# Antibody Fv mutants against a Desulfovibrionaceae XRE family transcriptional regulator

The target was an XRE family transcriptional regulator from Desulfovibrionaceae.

Target sequence: MDDILLKLGKRIREFRKENGLSQSQLAEKAGLNDKYLGEVERGSNNISIKNLGQIAAALEVETFELLDGSHEYEVDRKELVQKLHKIIESASDEELCAIYGFASDIVN

Starting Fv, with the heavy and light chains each numbered sequentially: VH: QVQLVESGGGLIQPGGSLRLSCAVSGFTISDNYMTWVRQAPGKGLEWVSVIFTTGRTRYADSVVGRFTISRDNSKNTLYLQMNSLRAEDTAVYYCASFDNGAEVPNGFHYWGQGTLVTVSS VL: DIQMTQSPSTLSASVGDRVTITCRASQSIENRLAWYQQKPGKAPKLLIYDASTLQSGVPSRFSGSGSGTEFTLTISSLQPDDFATYYCQQLYGLPPYTFGQGTKVDIK

Structure prediction before any mutation:
């Protein structure tokens, strides 16, 4: 079961612990009430966009990192390069131009 | 029953590379902070690196840029890739873990037995 | 970085003695201090966390006290099993999680 409020609360707790902050310390730093933060972490309060932004700022992360459940990627460089080669080899001329433009902007 | 088992230590020349492994049983490593601590012969404990549950990593200044902590969650195994090794890196290397249940990191509750890395000409 | 200084570096004691080891932090670390015991050829063993909380399975003759910058580990009546090296460690905020230099407790 995927409850966005439960996932958000878990992410906030993970980043809070990483920063070495108790719930009350994070609440103080974010300018929020202790009880409110506890409810948010348990997924029992529908957090406002404003309060989410204050929590993200206090944790020194971007708001999307709190919403995005993506974890680290373990990068296998050889495998990734091979997958990119297959994409390039199968792409049309128009697709290659788009890919090159995007990749050139990222790399350069 | 929690068990952490390091391997991969040995004798290496300065400038060389070595990868340490820590096989974990009794808990899921992605749910806990995993860390490396080292102890030079006859010396005290030195924290080396941590990987958080978020996947973010931190390093001691003495190893940053040379060492990389990583994990393979499917094998429940922690790694330390050590590059550009120096004589000063000679130590027993321990993997260790925090207790995930604590509100904040409060101590290393689980330790492996250690693996010796010797960097010598 | 937060520096941790233990004293004494070594001490000699007899079975039954009360032993006190001190640890000083270069700045306040609240109660974010752990104590470890290490015997030759073995990994460290956690004794105390959060400055004063005894880890499960650790004998009640061990106790910890202090907060802020000054902390003590006390062994109320030294036993033969207690001859070892003891380390304090701070876990305040973000890494590094700095150890003290250690205190060796030798038999008199």
């Amino acid at each position: 079961m995927d409850d966005i409020l439960l996932k958000l609360g878990k992410r906030i707790r993970e980043f809070r612990k990483e920063n070495g902050l108790s719930q009350s310390q994070l609440a103080e730093k974010a300018g929020l009430n202790d009880k409110y933060l506890g409810e948010v972490e348990r997924g029992s309060n529908n957090i406002s966009i404003k309060n989410l932004g204050q929590i993200a700022a206090a944790l020194e992360v971007e708001t999307f990192e709190l919403l995005d459940g993506s974890h680290e990627y373990e990068v296998d460089r050889k495998e990734l390069v091979q997958k990119l080669h297959k994409i390039i080899e199968s792409a049309s001329d128009e697709e290659l131009c788009a890919i090159y433009g995007f990749a050139s902007d990222i790399v350069n | 029953q929690v068990q952490l088992v390091e391997s991969g230590g040995g004798l290496i020349q300065p400038g060389g590379s070595l990868r340490l492994s820590c096989a974990v049983s009794g808990f899921t490593i992605s749910d806990n902070y995993m860390t490396w601590v080292r102890q030079a012969p006859g010396k005290g404990l030195e924290w080396v690196s941590v990987i958080f549950t978020t996947g973010r990593t931190r390093y001691a200044d003495s190893v940053v840029g040379r060492f990389t902590i990583s994990r393979d969650n499917s094998k429940n195994t922690l790694y330390l890739q050590m590059n550009s090794l120096r004589a000063e890196d000679t130590a027993v290397y321990y993997c260790a873990s925090f207790d995930n249940g604590a509100e904040v990191p409060n101590g290393f509750h689980y330790w492996g037995q250690g693996t010796l890395v010797t960097v010598s000409s | 970085d937060i520096q941790m200084t233990q004293s004494p570096s070594t001490l000699s004691a007899s079975v039954g003695d009360r032993v006190t080891i001190t640890c000083r932090a270069s700045q306040s670390i609240e109660n974010r201090l752990a104590w470890y015991q290490q015997k030759p050829g073995k990994a460290p063993k956690l004794l105390i966390y959060d400055a004063s909380t005894l880890q499960s399975g650790v004998p009640s003759r061990f106790s910890g006290s202090g907060s802020g910058t000054e902390f003590t580990l006390t062994i109320s009546s030294l036993q033969p099993d207690d001859f070892a090296t003891y380390y304090c460690q701070q876990l305040y905020g973000l890494p590094p999680y700095t150890f003290g230099q250690g205190t060796k407790v030798d038999i008199k």

All structures and changes in binding described here were computational predictions, and none was checked by measurement.

1. Light L94F, in CDR-L3, was predicted to be harmless but no help, and the starting design remained the baseline. The leucine had rested against target N19, and the larger phenylalanine reached both E18 and N19. Extra hydrophobic surface apparently offered little beside these polar residues.

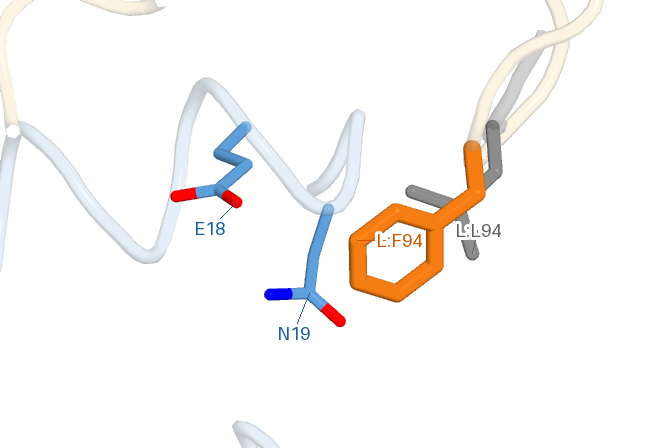
Light L94F near target E18 and N19, with the old side chain in gray, the new one in orange and target residues in blue. In every panel, a dashed line is a polar contact in that particular model; the description keeps to bonds found in a majority of the models.

2. Heavy G55V, heavy A102G and light L94R together were predicted to improve binding, and this mutant became the baseline. Where leucine had only leaned on target N19, light R94 hydrogen-bonded to N19 and the L59 backbone and formed a salt bridge with E60. In CDR-H2, heavy V55 met target H71, whereas glycine had lacked a stable partner. In CDR-H3, heavy G102 kept the backbone hydrogen bond to target K17. The new charge pair was a plausible source of the gain, but none of the three mutations was tested alone.

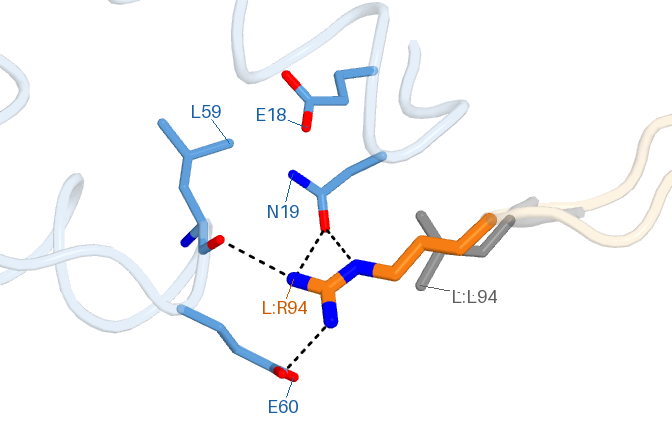
Light L94R with target E18, N19, L59 and E60.

3. For heavy F52L with heavy T53H, both in CDR-H2, the predicted effect was strongly negative. In the baseline, heavy F52 lay against target E18 and heavy T53 grazed E14. The mutant could not be placed reliably on the target, so its contacts were unknown. Losing the aromatic ring, adding bulk next to it, or both could have been responsible. Neither mutation was kept.

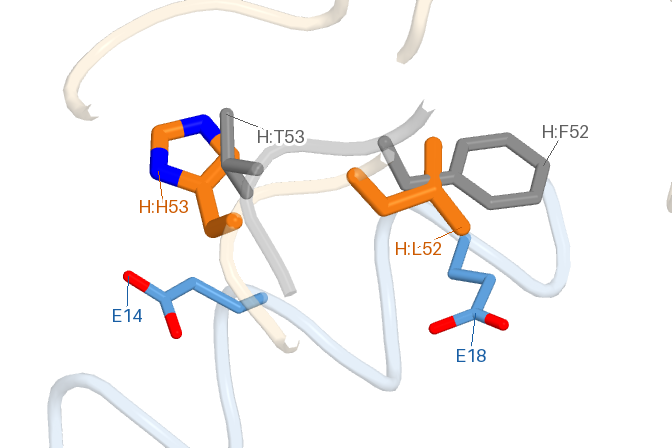
Heavy F52L and T53H beside target E14 and E18.

4. Heavy T53H alone was predicted to impair binding and was dropped. Histidine made fuller contact with target E14 than threonine had, but heavy Y33 stopped packing against E18, and light R32 lost its hydrogen bond to the target G20 backbone. The larger ring may have shifted the Fv enough to disturb distant contacts. The penalty was smaller than in mutant 3, suggesting that F52L had added harm there.

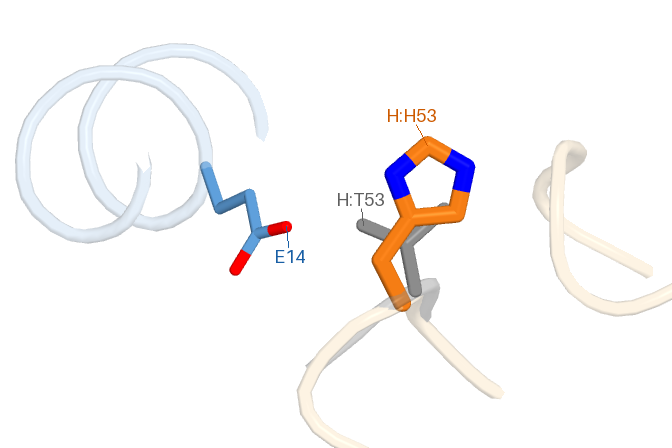
Heavy T53H at target E14, with the previous binder superposed on the new pose.

5. Heavy Y33F and heavy T53P made the Fv much more likely to bind, by the model, and both entered the baseline. In CDR-H1, heavy F33 still lay across target K17 and E18, although the tyrosine's hydrogen bond to the E18 backbone was gone. Heavy P53 settled against target E14, which threonine had only brushed, and heavy V104 exchanged contact with target G20 for S22. Proline may have stiffened CDR-H2 in a useful shape, and removing the hydroxyl may have eased the ring's fit, but their contributions were not separated.

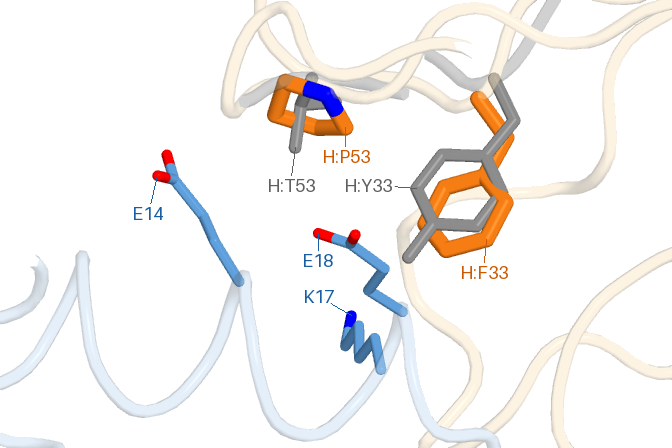
Heavy Y33F and T53P with target E14, K17 and E18.

6. The combination of heavy F33G, heavy P53R and light G93I was predicted to be very harmful, and the baseline stood. No dependable bound structure emerged. The mutations removed the ring covering target K17 and E18, replaced the compact proline at E14 with a long charged chain, and added a branched side chain where light G93 had skimmed E18, N19 and G20. Any of these could have spoiled the fit.

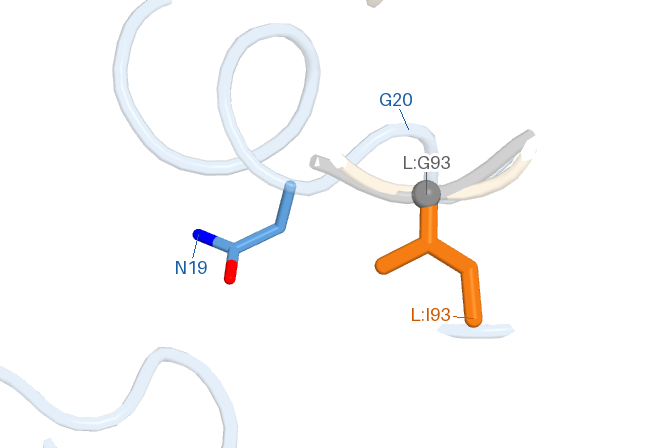
Light G93I near target N19 and G20, with the mutant superposed on the earlier design's pose.

7. Heavy R56N left predicted binding about the same and was not adopted. This CDR-H2 arginine had contacted target F15 and formed a salt bridge with E18. Asparagine gave up both, but stayed against E18 and hydrogen-bonded to it. A neutral polar partner for that carboxylate therefore seemed sufficient here.

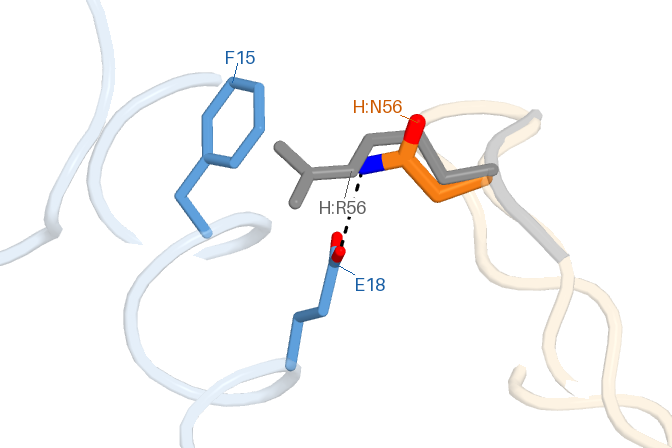
Heavy R56N with target F15 and E18, the previous binder being superposed on the new pose.

8. The predicted effect of heavy E103D, heavy V104T and light N31T was roughly neutral, so the baseline was unchanged. Heavy D103 preserved the glutamate's contacts with target R16, S22 and Q23 and added a salt bridge to R16. Heavy T104, shaped like valine but more polar, kept target S22 and lost L21. Light position 31 had no lasting contact in either form. A gain at 103 may have offset a loss at 104, or both changes may have mattered little.

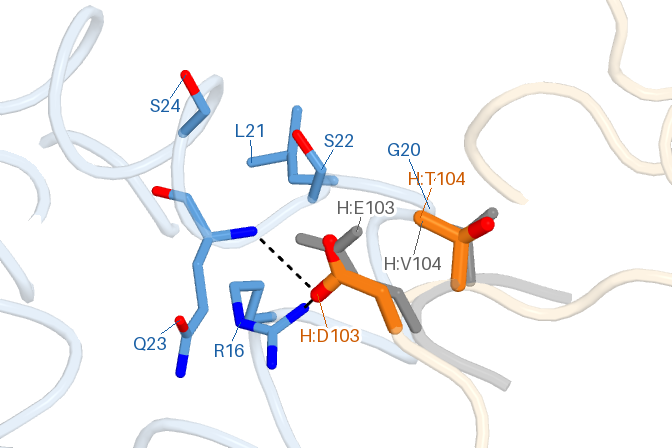
Heavy E103D and V104T with target R16 and the stretch from G20 to S24.

9. Heavy G102T with heavy E103F was predicted to impair binding severely and was discarded. Heavy T102 lost the backbone hydrogen bond to target K17. Heavy F103 merely grazed K17, giving up the hydrogen bonds to R16 and Q23 and the contact with S22. Because the bonds to K17 and R16 had used the antibody's main chain, their loss suggested that the bulkier pair had displaced or reshaped CDR-H3.

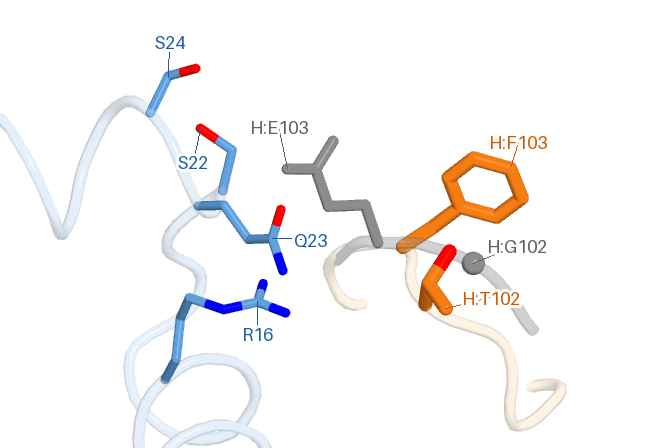
Heavy G102T and E103F with target R16, S22, Q23 and S24.

10. Heavy F98I was predicted to be helpful and was carried into the baseline. Neither phenylalanine nor isoleucine at this CDR-H3 position made persistent contact with the target, so the contacts did not explain the result. An indirect effect on the loop's shape or support was possible.

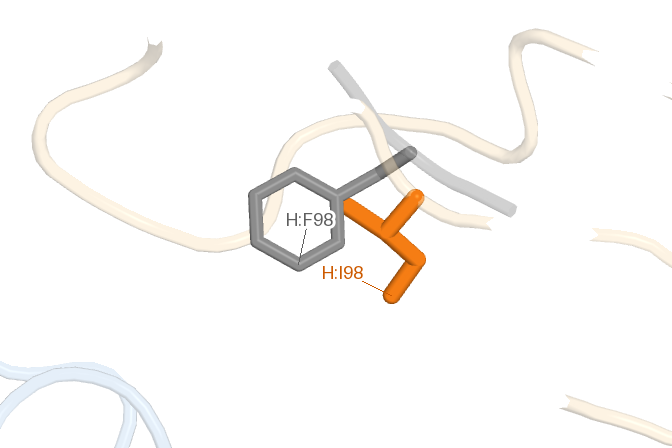
Heavy F98I, with no target residue near enough to be drawn.

11. With light R32Y, in CDR-L1, the Fv was less likely to bind, by the model, and arginine was retained. It had hydrogen-bonded to both the target G20 backbone and Q25, whereas tyrosine made only glancing contact with Q25. A flexible side chain with several hydrogen-bond donors probably spanned these two sites in a way that a rigid phenol could not.

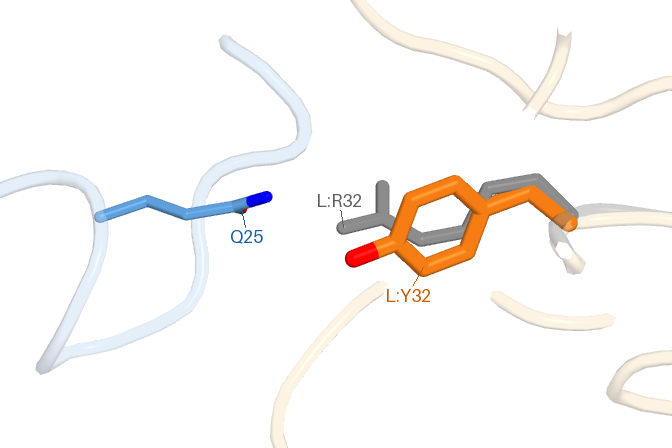
Light R32Y at target Q25, with the previous binder superposed on the new pose.

12. Heavy V104G had a strongly negative predicted effect and was rejected. Valine had nestled against target L21 and S22, while glycine only brushed K17. Heavy E103 lost its backbone hydrogen bond to target R16, heavy P105 came away from K17, and light R32 lost its bond to G20. A new contact between heavy N100 and target K17 and a salt bridge from heavy E103 to R16 did not compensate. Given that threonine was tolerated in mutant 8, a small branched side chain here seemed to seat the loop and its neighbours.

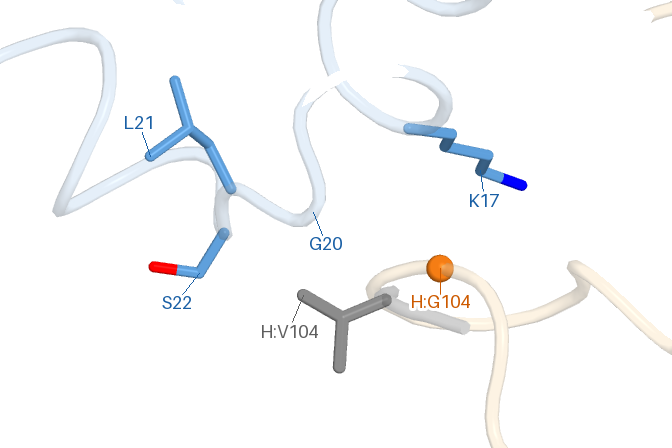
Heavy V104G with target K17, G20, L21 and S22.

13. Heavy P53E, T54S and V104N were together predicted to be very harmful, and none was kept. Heavy E53 put a negative charge close to target E14. Heavy S54 retained the hydrogen bond to E18 but, lacking threonine's methyl group, no longer fitted against E14 and F15. Heavy N104 only skirted target G20, L21 and S22. Packing was also lost between heavy R56 and target E18, and between heavy P105 and target K17. Charge repulsion and a looser fit could both have contributed.

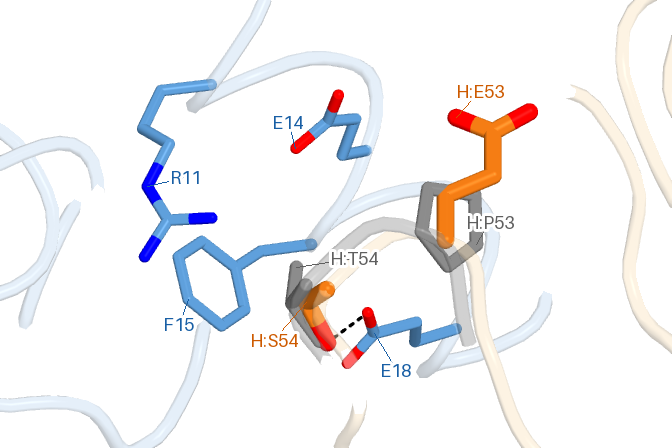
Heavy P53E and T54S with target R11, E14, F15 and E18.

14. Pairing heavy F33W with heavy P53Y made binding far less likely, by the model, and the baseline stayed in place. Tryptophan still contacted target K17 and E18, and tyrosine still contacted E14. However, heavy V104 lost target S22 and heavy P105 lost K17. As in mutant 4, larger rings may have held their local contacts at the expense of the fit elsewhere.

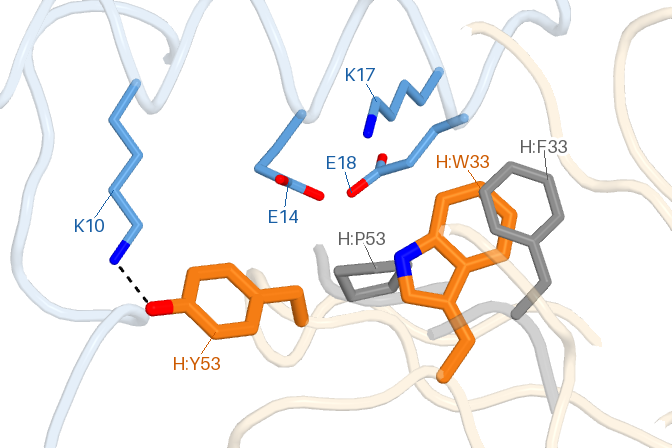
Heavy F33W and P53Y with target K10, E14, K17 and E18.

15. Heavy F52E, heavy T54K and light R94S were predicted to impair binding greatly and were set aside. The mutant's position on the target was too uncertain to assign contacts. Judging from the baseline, heavy E52 would have put an acid beside target E18, heavy K54 replaced a short hydrogen-bond partner of E18, and light S94 could not have formed the salt bridge to E60. Their separate costs were unknown.

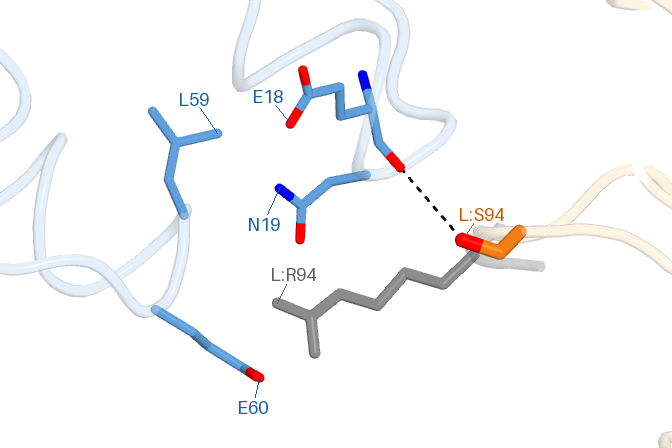
Light R94S with target E18, N19, L59 and E60.

16. For heavy P53R, light E30R and light P95H, the predicted effect was large and negative, leaving the baseline unchanged. No trustworthy complex was obtained. Previously, heavy P53 had sat against target E14, light E30 had hydrogen-bonded to Q25, and light P95 had lightly touched E18. Arginine might have been expected to suit the acidic E14, yet both mutants carrying it fared badly, although each had other mutations that could have been responsible.

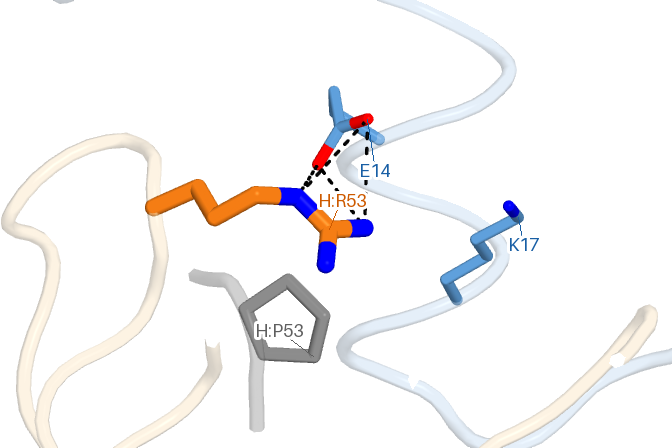
Heavy P53R near target E14 and K17.

The best design was mutant 10, which carried heavy Y33F, T53P, G55V, F98I and A102G, along with light L94R. It was predicted to bind far better than the starting Fv, and its interface was modelled with confidence.

Final sequence: VH: QVQLVESGGGLIQPGGSLRLSCAVSGFTISDNFMTWVRQAPGKGLEWVSVIFPTVRTRYADSVVGRFTISRDNSKNTLYLQMNSLRAEDTAVYYCASIDNGGEVPNGFHYWGQGTLVTVSS VL: DIQMTQSPSTLSASVGDRVTITCRASQSIENRLAWYQQKPGKAPKLLIYDASTLQSGVPSRFSGSGSGTEFTLTISSLQPDDFATYYCQQLYGRPPYTFGQGTKVDIK

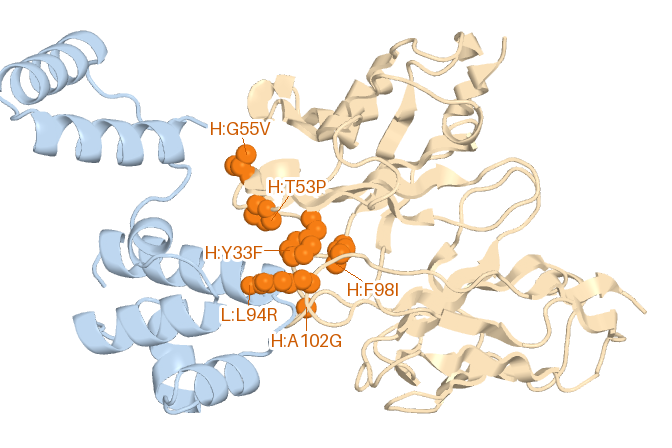
The whole final complex, with the target in pale blue, the binder in pale orange and side chains that differ from the start as orange spheres.

Overall, the predictions favored a close fit along the target helix from E14 to N19. Heavy F33 and F52 supplied aromatic surfaces against target E18, with F33 also covering K17, and compact heavy P53 sat against E14. Target E18 took polar partners from heavy T54 and R56, although asparagine served about as well at 56. Every mutant with a bulky or charged residue at heavy 53 was disfavored, but only histidine was tested alone.

Around the following target loop, the predictions favored a small residue at heavy 102, an acidic one at 103 and a small branched one at 104. These kept the main-chain hydrogen bonds to target K17 and R16 and the packing against S22. Isoleucine was preferred to phenylalanine at heavy 98, away from direct contact. On the light chain, the favored design used R32 to bridge target G20 and Q25, E30 to bond to Q25, and R94 to reach N19 and E60. The changes to avoid, by the model, were glycine at heavy 104, tyrosine at light 32 and histidine at heavy 53, and less certainly extra bulk at heavy 102 and 103 or acids facing target E14 and E18.